Client: My target is an HTH arsR-type domain-containing protein: MTIEQTLINDEQRVHIFKALADPTRLQILRTLRDSRTELNCGEVGERCEASKSNASYHFRTLREAGLILVRKEAQTKYIQIRQETFDQYLPGFLDTL

My starting minibinder is: SNELIEEILNLFEEAKKEVTKERLEKLHSLIKEIFKESPELFKEVRVELGERYPEYKKEIAELPQLVTDPEDMLELFQDWIDLVFEEIKKNQ

Computed backbone of the complex, before any changes:
Amino acid sequence: MTIEQTLINDEQRVHIFKALADPTRLQILRTLRDSRTELNCGEVGERCEASKSNASYHFRTLREAGLILVRKEAQTKYIQIRQETFDQYLPGFLDTL
Amino acid sequence: SNELIEEILNLFEEAKKEVTKERLEKLHSLIKEIFKESPELFKEVRVELGERYPEYKKEIAELPQLVTDPEDMLELFQDWIDLVFEEIKKNQ
């Protein structure tokens, strides 16, 4: 692995760690892990007792770090774990939540 | 301008009555248009929405506490709108 690739990976790791450094975002990930399927964004926000403004911010933060995938269908957004990111950067982490 | 602000507020009310893809797309487009014209006018829209809809006033006021960059604010507001109308449609 080159020095340049190591620095790129560290930038991504920092992005991921910043996104994980919040109890509500950890609860969102726990909820998605336990469901083992995509969930409606509104439903996840309610389960985590977040206002819509805070939920929007948390989903955006998780998506930008590559931790979740967002799929829009009709007027509804669905989210799910982006398993590839966890397998690559944090193998086994989801099982510890 | 007052006219674009009123157009946005009226479309928001129409979309609340009947949620459609077309109305939400137009609402997003008008909000982006007013943001491009002036971040100050975009702020006025957010304030006016909170005044017209007290049930959203607290959440609208939370948004600038979460982000400070203007383009982040636009994207966050658009995402918040999507969640609002998702809830409205679910309850219809």
């Amino acid at each position: 692995m080159t020095i340049e690739q190591t620095l790129i990976n560290d930038e991504q790791r920092v992005h991921i760690f910043k996104a994980l450094a919040d109890p509500t975002r950890l609860q969102i990930l726990r909820t998605l892990r336990d469901s083992r399927t995509e969930l409606n964004c509104g439903e996840v926000g309610e389960r985590c007792e977040a206002s819509k403004s805070n939920a929007s911010y948390h989903f955006r933060t998780l998506r930008e770090a590559g931790l979740i995938l967002v799929r829009k269908e009709a007027q509804t957004k669905y989210i799910q774990i982006r398993q590839e990111t966890f397998d690559q950067y944090l193998p086994g982490f989801l099982d510890t939540l | 301008s007052n006219e674009l602000i009123e157009e946005i507020l009226n479309l928001f009310e129409e979309a609340k009555k009947e949620v459609t893809k077309e109305r939400l797309e137009k609402l997003h487009s008008l909000i982006k248009e007013i943001f491009k014209e002036s971040p100050e006018l975009f702020k006025e829209v957010r304030v006016e929405l909170g005044e017209r809809y007290p049930e959203y006033k607290k959440e609208i006021a939370e948004l600038p506490q979460l982000v400070t960059d203007p383009e982040d604010m636009l994207e966050l507001f658009q995402d918040w709108i999507d969640l609002v109308f998702e809830e409205i449609k679910k309850n219809q």

Where do they meet?

Consultant: Mainly where binder helices 4 and 5 lie against the target's helical stretch from K52 to R60, with target C41, Q75 and K77 nearby. Every structure and binding outcome here is predicted, and none is measured.

Client: Binder E59 touches target S51 and K52, L63 touches target S53, and E86 hydrogen-bonds to target N40, G42 and K77. Any binding penalty from E59L/L63G/E86S?

Consultant: Yes, a large predicted penalty, so the start remains the reference, our best design so far. No reliable pose emerges. Lost hydrogen bonds or a helix loosened by glycine could be responsible.

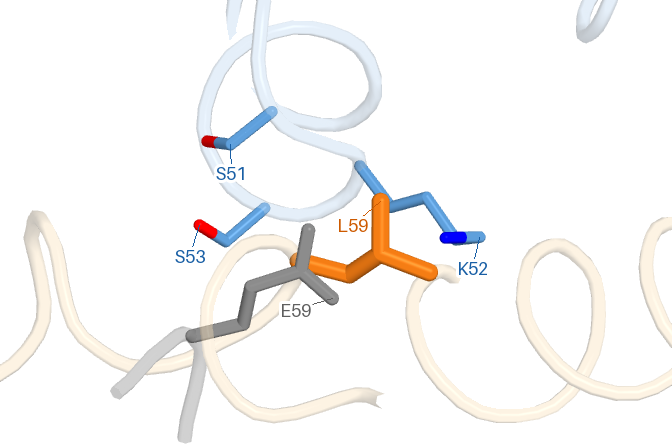
E59L overlaid on the earlier pose near target S51, K52 and S53, with the old side chain gray, the new orange and target residues blue. The close-ups each come from a single predicted structure, whose polar contacts are dashed; the description keeps to bonds found in a majority of the models.

Client: Binder L83 rests on target C41, K52 and S56, and E86 has those same hydrogen bonds. What's the likely effect of L83M/E86Y?

Consultant: Likely a large gain in binding, making this the reference. M83 additionally reaches target A55 and F59, while Y86 lies against target G42, E43 and E46. Flexible methionine and a broad ring probably fit the surface more fully, though neither can be credited alone.

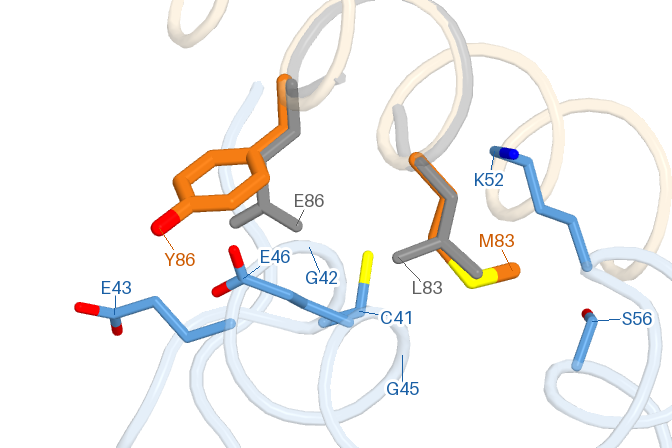
L83M/E86Y near target C41, G42, E46 and K52, with the old binder overlaid on the new pose.

Client: I'm thinking about L24F/L66K. Binder L24 has no steady contact, and L66 sits against target S53, N54 and Y57. Worth it?

Consultant: Probably not; binding is predicted to fall sharply. F24 reaches target Q75, and K66 keeps target Y57 and hydrogen-bonds to N54, but binder E59 loses its hydrogen bonds. Position 66 may prefer a nonpolar side chain.

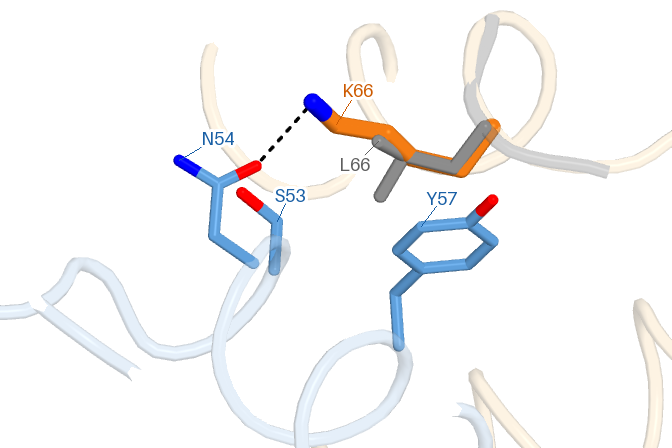
L66K beside target S53, N54 and Y57.

Client: Binder E59 contacts target S51 through S53, while M83 and Y86 cover the patch around target C41 and G42. Any penalty from E59D/M83L/Y86D?

Consultant: Yes, a predicted penalty. D59 touches only target S53, L83 gives up target A55 and F59, and D86 hydrogen-bonds to target N40 and T76. The shorter side chains seem to cover too little.

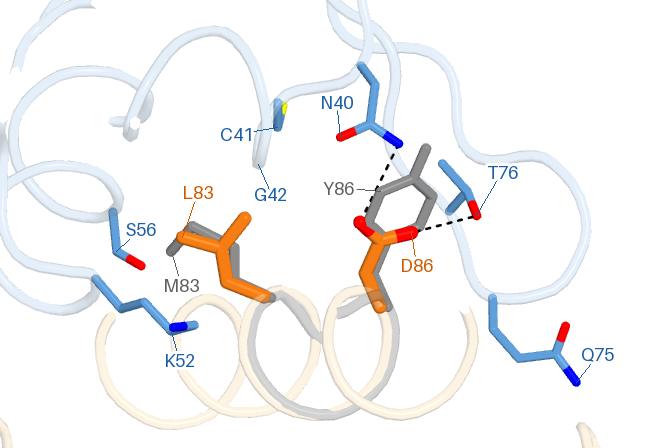
M83L/Y86D near target N40, C41, K52 and T76, with the old binder overlaid on the new pose.

Client: Binder E25 touches target Q75, E62 hydrogen-bonds to target S51, S53 and N54, and E87 pairs with target K52. What should I expect from E25Q/E62T/E87D?

Consultant: Likely a loss in binding. D87 keeps the salt bridge, but Q25 only grazes the target, and T62 touches target S53 without hydrogen bonds. Threonine may be too short to make them.

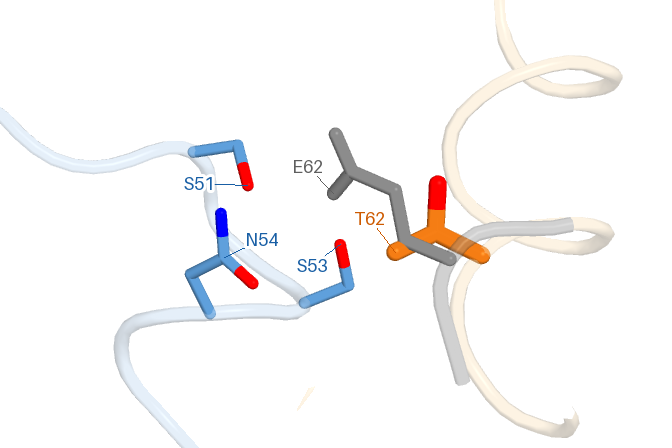
E62T beside target S51, S53 and N54.

Client: Binder L63 touches target S53, while D79 hydrogen-bonds to target S56 and forms a salt bridge with K77. Is L63I/D79F worth it?

Consultant: Probably, yes. A gain is predicted, and this candidate becomes the reference. I63 only brushes target S53, while F79 nestles against target C41, S56, F59, V70 and K77. That largely nonpolar pocket plausibly suits a ring better than a charge.

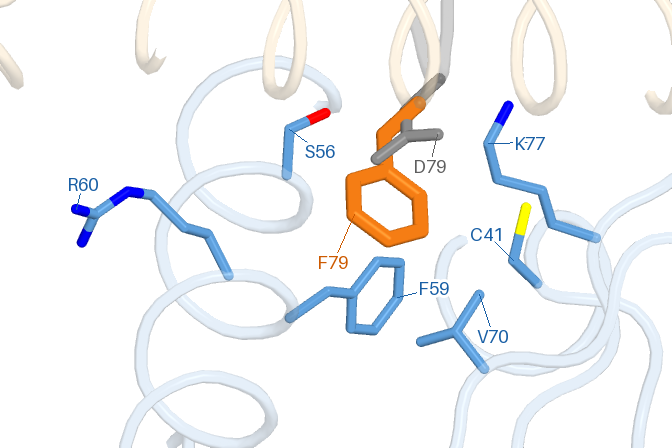
D79F among target C41, S56, F59, V70 and K77.

Client: Binder E59, W80 and E87 all touch target K52. Any penalty from E59I/W80Y/E87P?

Consultant: Yes, a heavy one is predicted, with no dependable pose. Removing two acids beside that lysine may hurt, as may putting proline in helix 5.

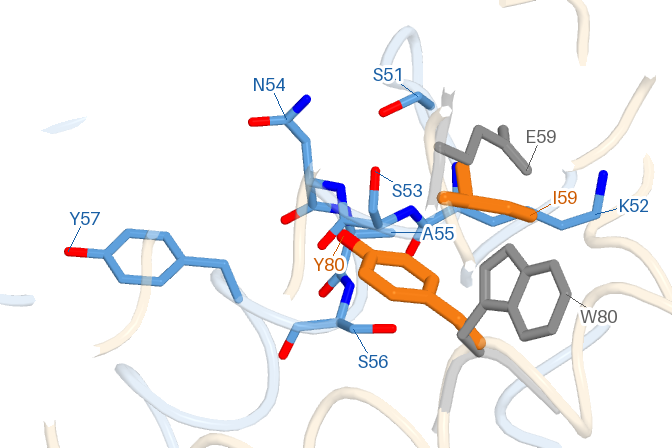
E59I/W80Y overlaid on the earlier pose near target S51, K52 and S56.

Client: Binder K21 touches target A74, and E62 still bonds to target S51, S53 and N54. What's the likely effect of K21N/E62R?

Consultant: Likely no real change, so the reference stays. N21 keeps target A74, and R62 touches target S53 and hydrogen-bonds to N54. Position 62 apparently doesn't require a negative charge.

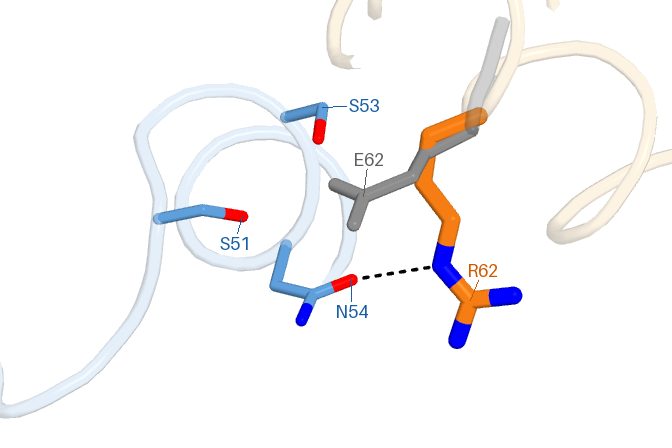
E62R beside target S51, S53 and N54.

Client: Binder E25 now just grazes target A74 and Q75. Is E25R worth it?

Consultant: Not for binding; no change is expected. R25 rests on target A74, a peripheral contact that seems indifferent to charge.

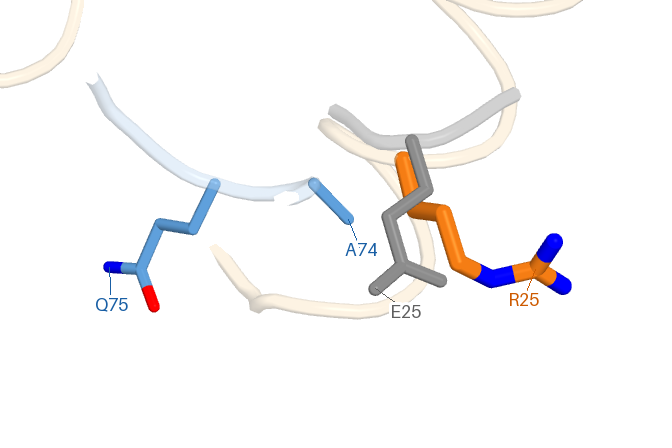
E25R beside target A74 and Q75.

Client: Binder L66 lies on target S53, N54 and Y57, and V84 on target K52. Any penalty from L66D/V84Y?

Consultant: Yes, a large predicted penalty, and the binder's placement becomes uncertain. A charge at 66 again looks unsuitable, though the bulky tyrosine could also be responsible.

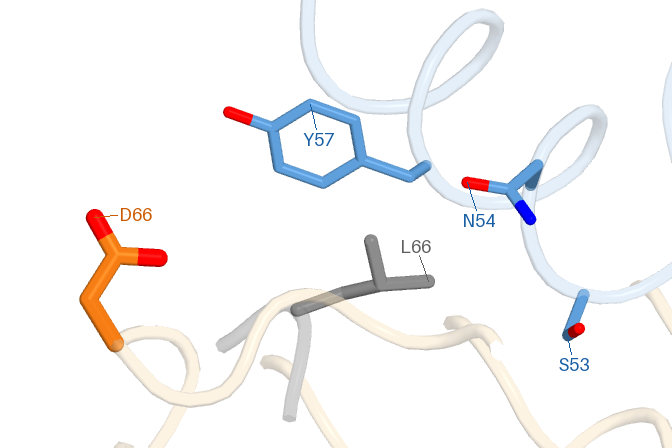
L66D overlaid on the earlier pose near target S53, N54 and Y57.

Client: Binder S29, in helix 2, makes no consistent contact. What's the likely effect of S29D?

Consultant: Likely a gain in binding, and it joins the reference. D29 hydrogen-bonds to target Q75. This lone change probably helps by tethering that target loop, even though binder E62 loses its bond to target N54.

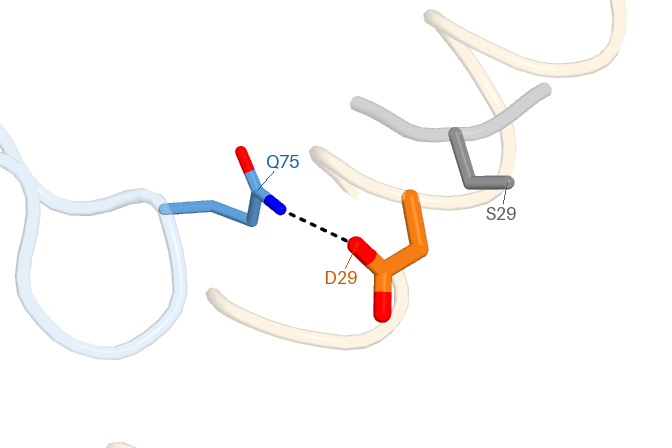
S29D beside target Q75.

Client: I'm considering H28L/E59S/F79M. Binder H28 touches target Q75, E59 touches target S51 and K52, and F79 occupies the pocket by target V70. Worth it?

Consultant: Probably not; a steep fall in binding is predicted. L28 keeps target Q75, S59 shifts to target S53, and M79 misses target C41 and V70. A less filled pocket and the lost K52 contact may both contribute.

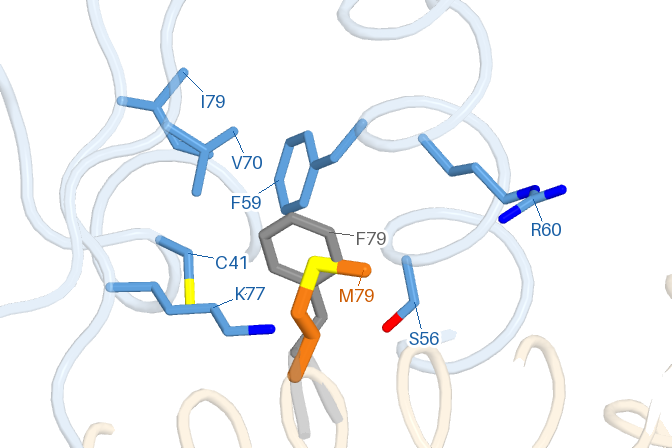
F79M among target C41, S56, F59, V70 and K77.

Client: Binder E59 sits by target K52, while F79 and M83 share target C41, S56 and F59. Any penalty from E59Y/F79Y/M83H?

Consultant: Yes, a severe one is predicted. With no trustworthy pose, I can only suggest that polar groups suit the pocket poorly, or that losing binder E59 is costly.

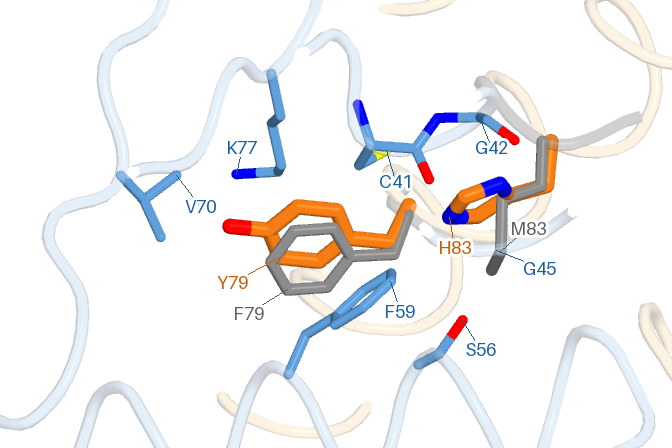
F79Y/M83H overlaid on the earlier pose near target C41, F59 and V70.

Client: Binder D72 forms a salt bridge with target R60, and L76 lies against target S56, Y57 and R60. What should I expect from D72S/L76H?

Consultant: Likely a large loss in binding, with no clear pose. Serine removes the charge pairing and histidine makes a greasy contact polar; either could explain it.

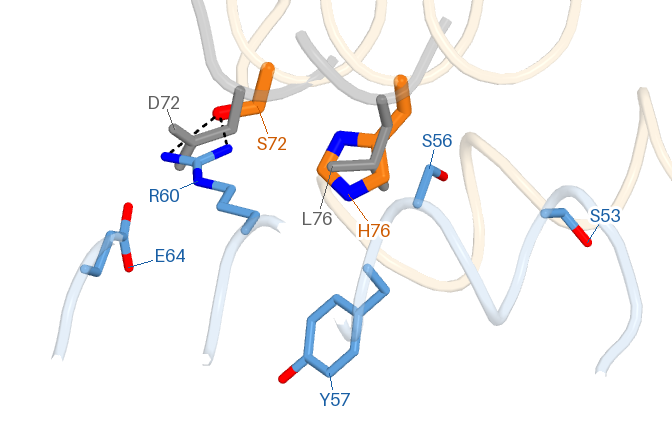
D72S/L76H near target S56, Y57, R60 and E64.

Client: Binder E62 bonds to target S51 and S53, and K90 forms a salt bridge with target E46. Is E62N/K90Y worth it?

Consultant: Probably not; binding is predicted to drop greatly. N62 hydrogen-bonds to target S53 and N54, but Y90 finds no steady partner, and binder L66 slips off target S53 and N54. The missing salt bridge is a plausible cause, though it isn't isolated.

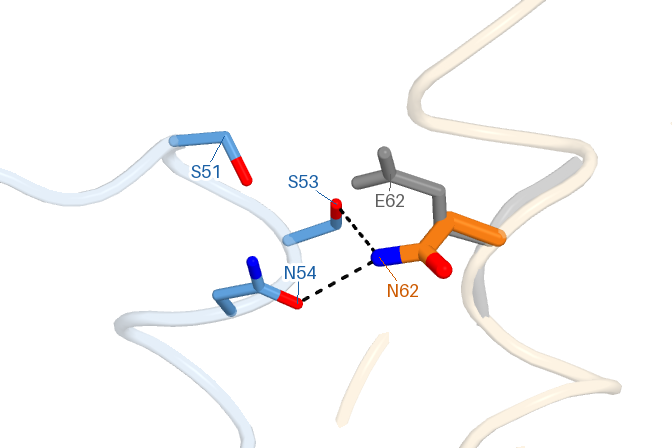
E62N beside target S51, S53 and N54.

Client: Binder K32 hydrogen-bonds to target Q75 and sits near target K72. Binder V47 has no steady contact, and Q78 brushes target K77. Any penalty from K32E/V47A/Q78E?

Consultant: None; it's a predicted bonus, and this becomes the reference. E32 keeps the hydrogen bond and forms a salt bridge with target K72. The backbone of E78 bonds to target K77, while A47 stays off the interface. Turning repulsion into attraction probably helps, but the three changes come together.

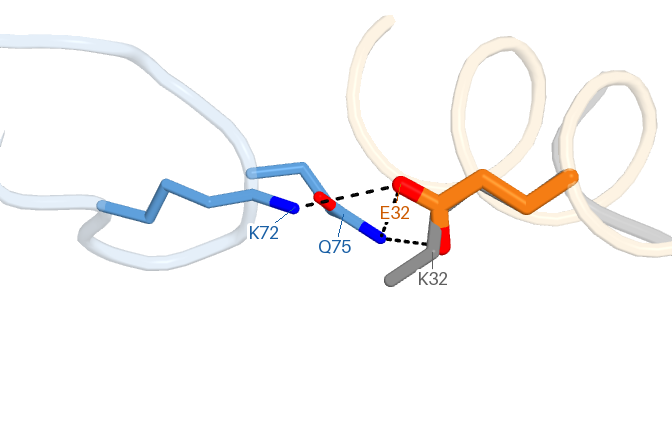
K32E beside target K72 and Q75.

Client: Which design comes out best overall?

Consultant: That candidate, carrying S29D/K32E/V47A/L63I/Q78E/D79F/L83M/E86Y. It is predicted to bind far better than the start, with a confidently modelled interface. Its sequence is: SNELIEEILNLFEEAKKEVTKERLEKLHDLIEEIFKESPELFKEVRAELGERYPEYKKEIAEIPQLVTDPEDMLELFEFWIDMVFYEIKKNQ

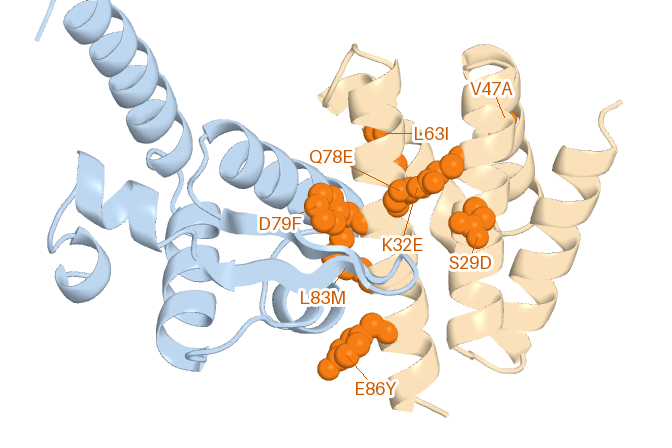
The final complex, with the target pale blue, the binder pale orange and side chains that differ from the start as orange spheres.

Client: So what does this target want from a binder?

Consultant: The predictions favor large, mostly nonpolar side chains along binder helix 5: F79 and M83 in the pocket around target C41 and F59, and Y86 over target G42, E43 and E46. Binder leucines 66 and 76 cover target Y57.

Around that core, they favor complementary charges: binder E32, D72, D82, E87 and K90 face target K72, R60, K77, K52 and E46, respectively. Binder D29 hydrogen-bonds to target Q75, and binder E59 to the backbone of target K52. Binder positions 25 and 62 appear to tolerate arginine.

They argue against replacing binder E59 or K90, putting a charge at 66, making 76, 79 or 83 more polar, and placing proline in helix 5. Those warnings all come from combined changes, so each one's individual cost is uncertain.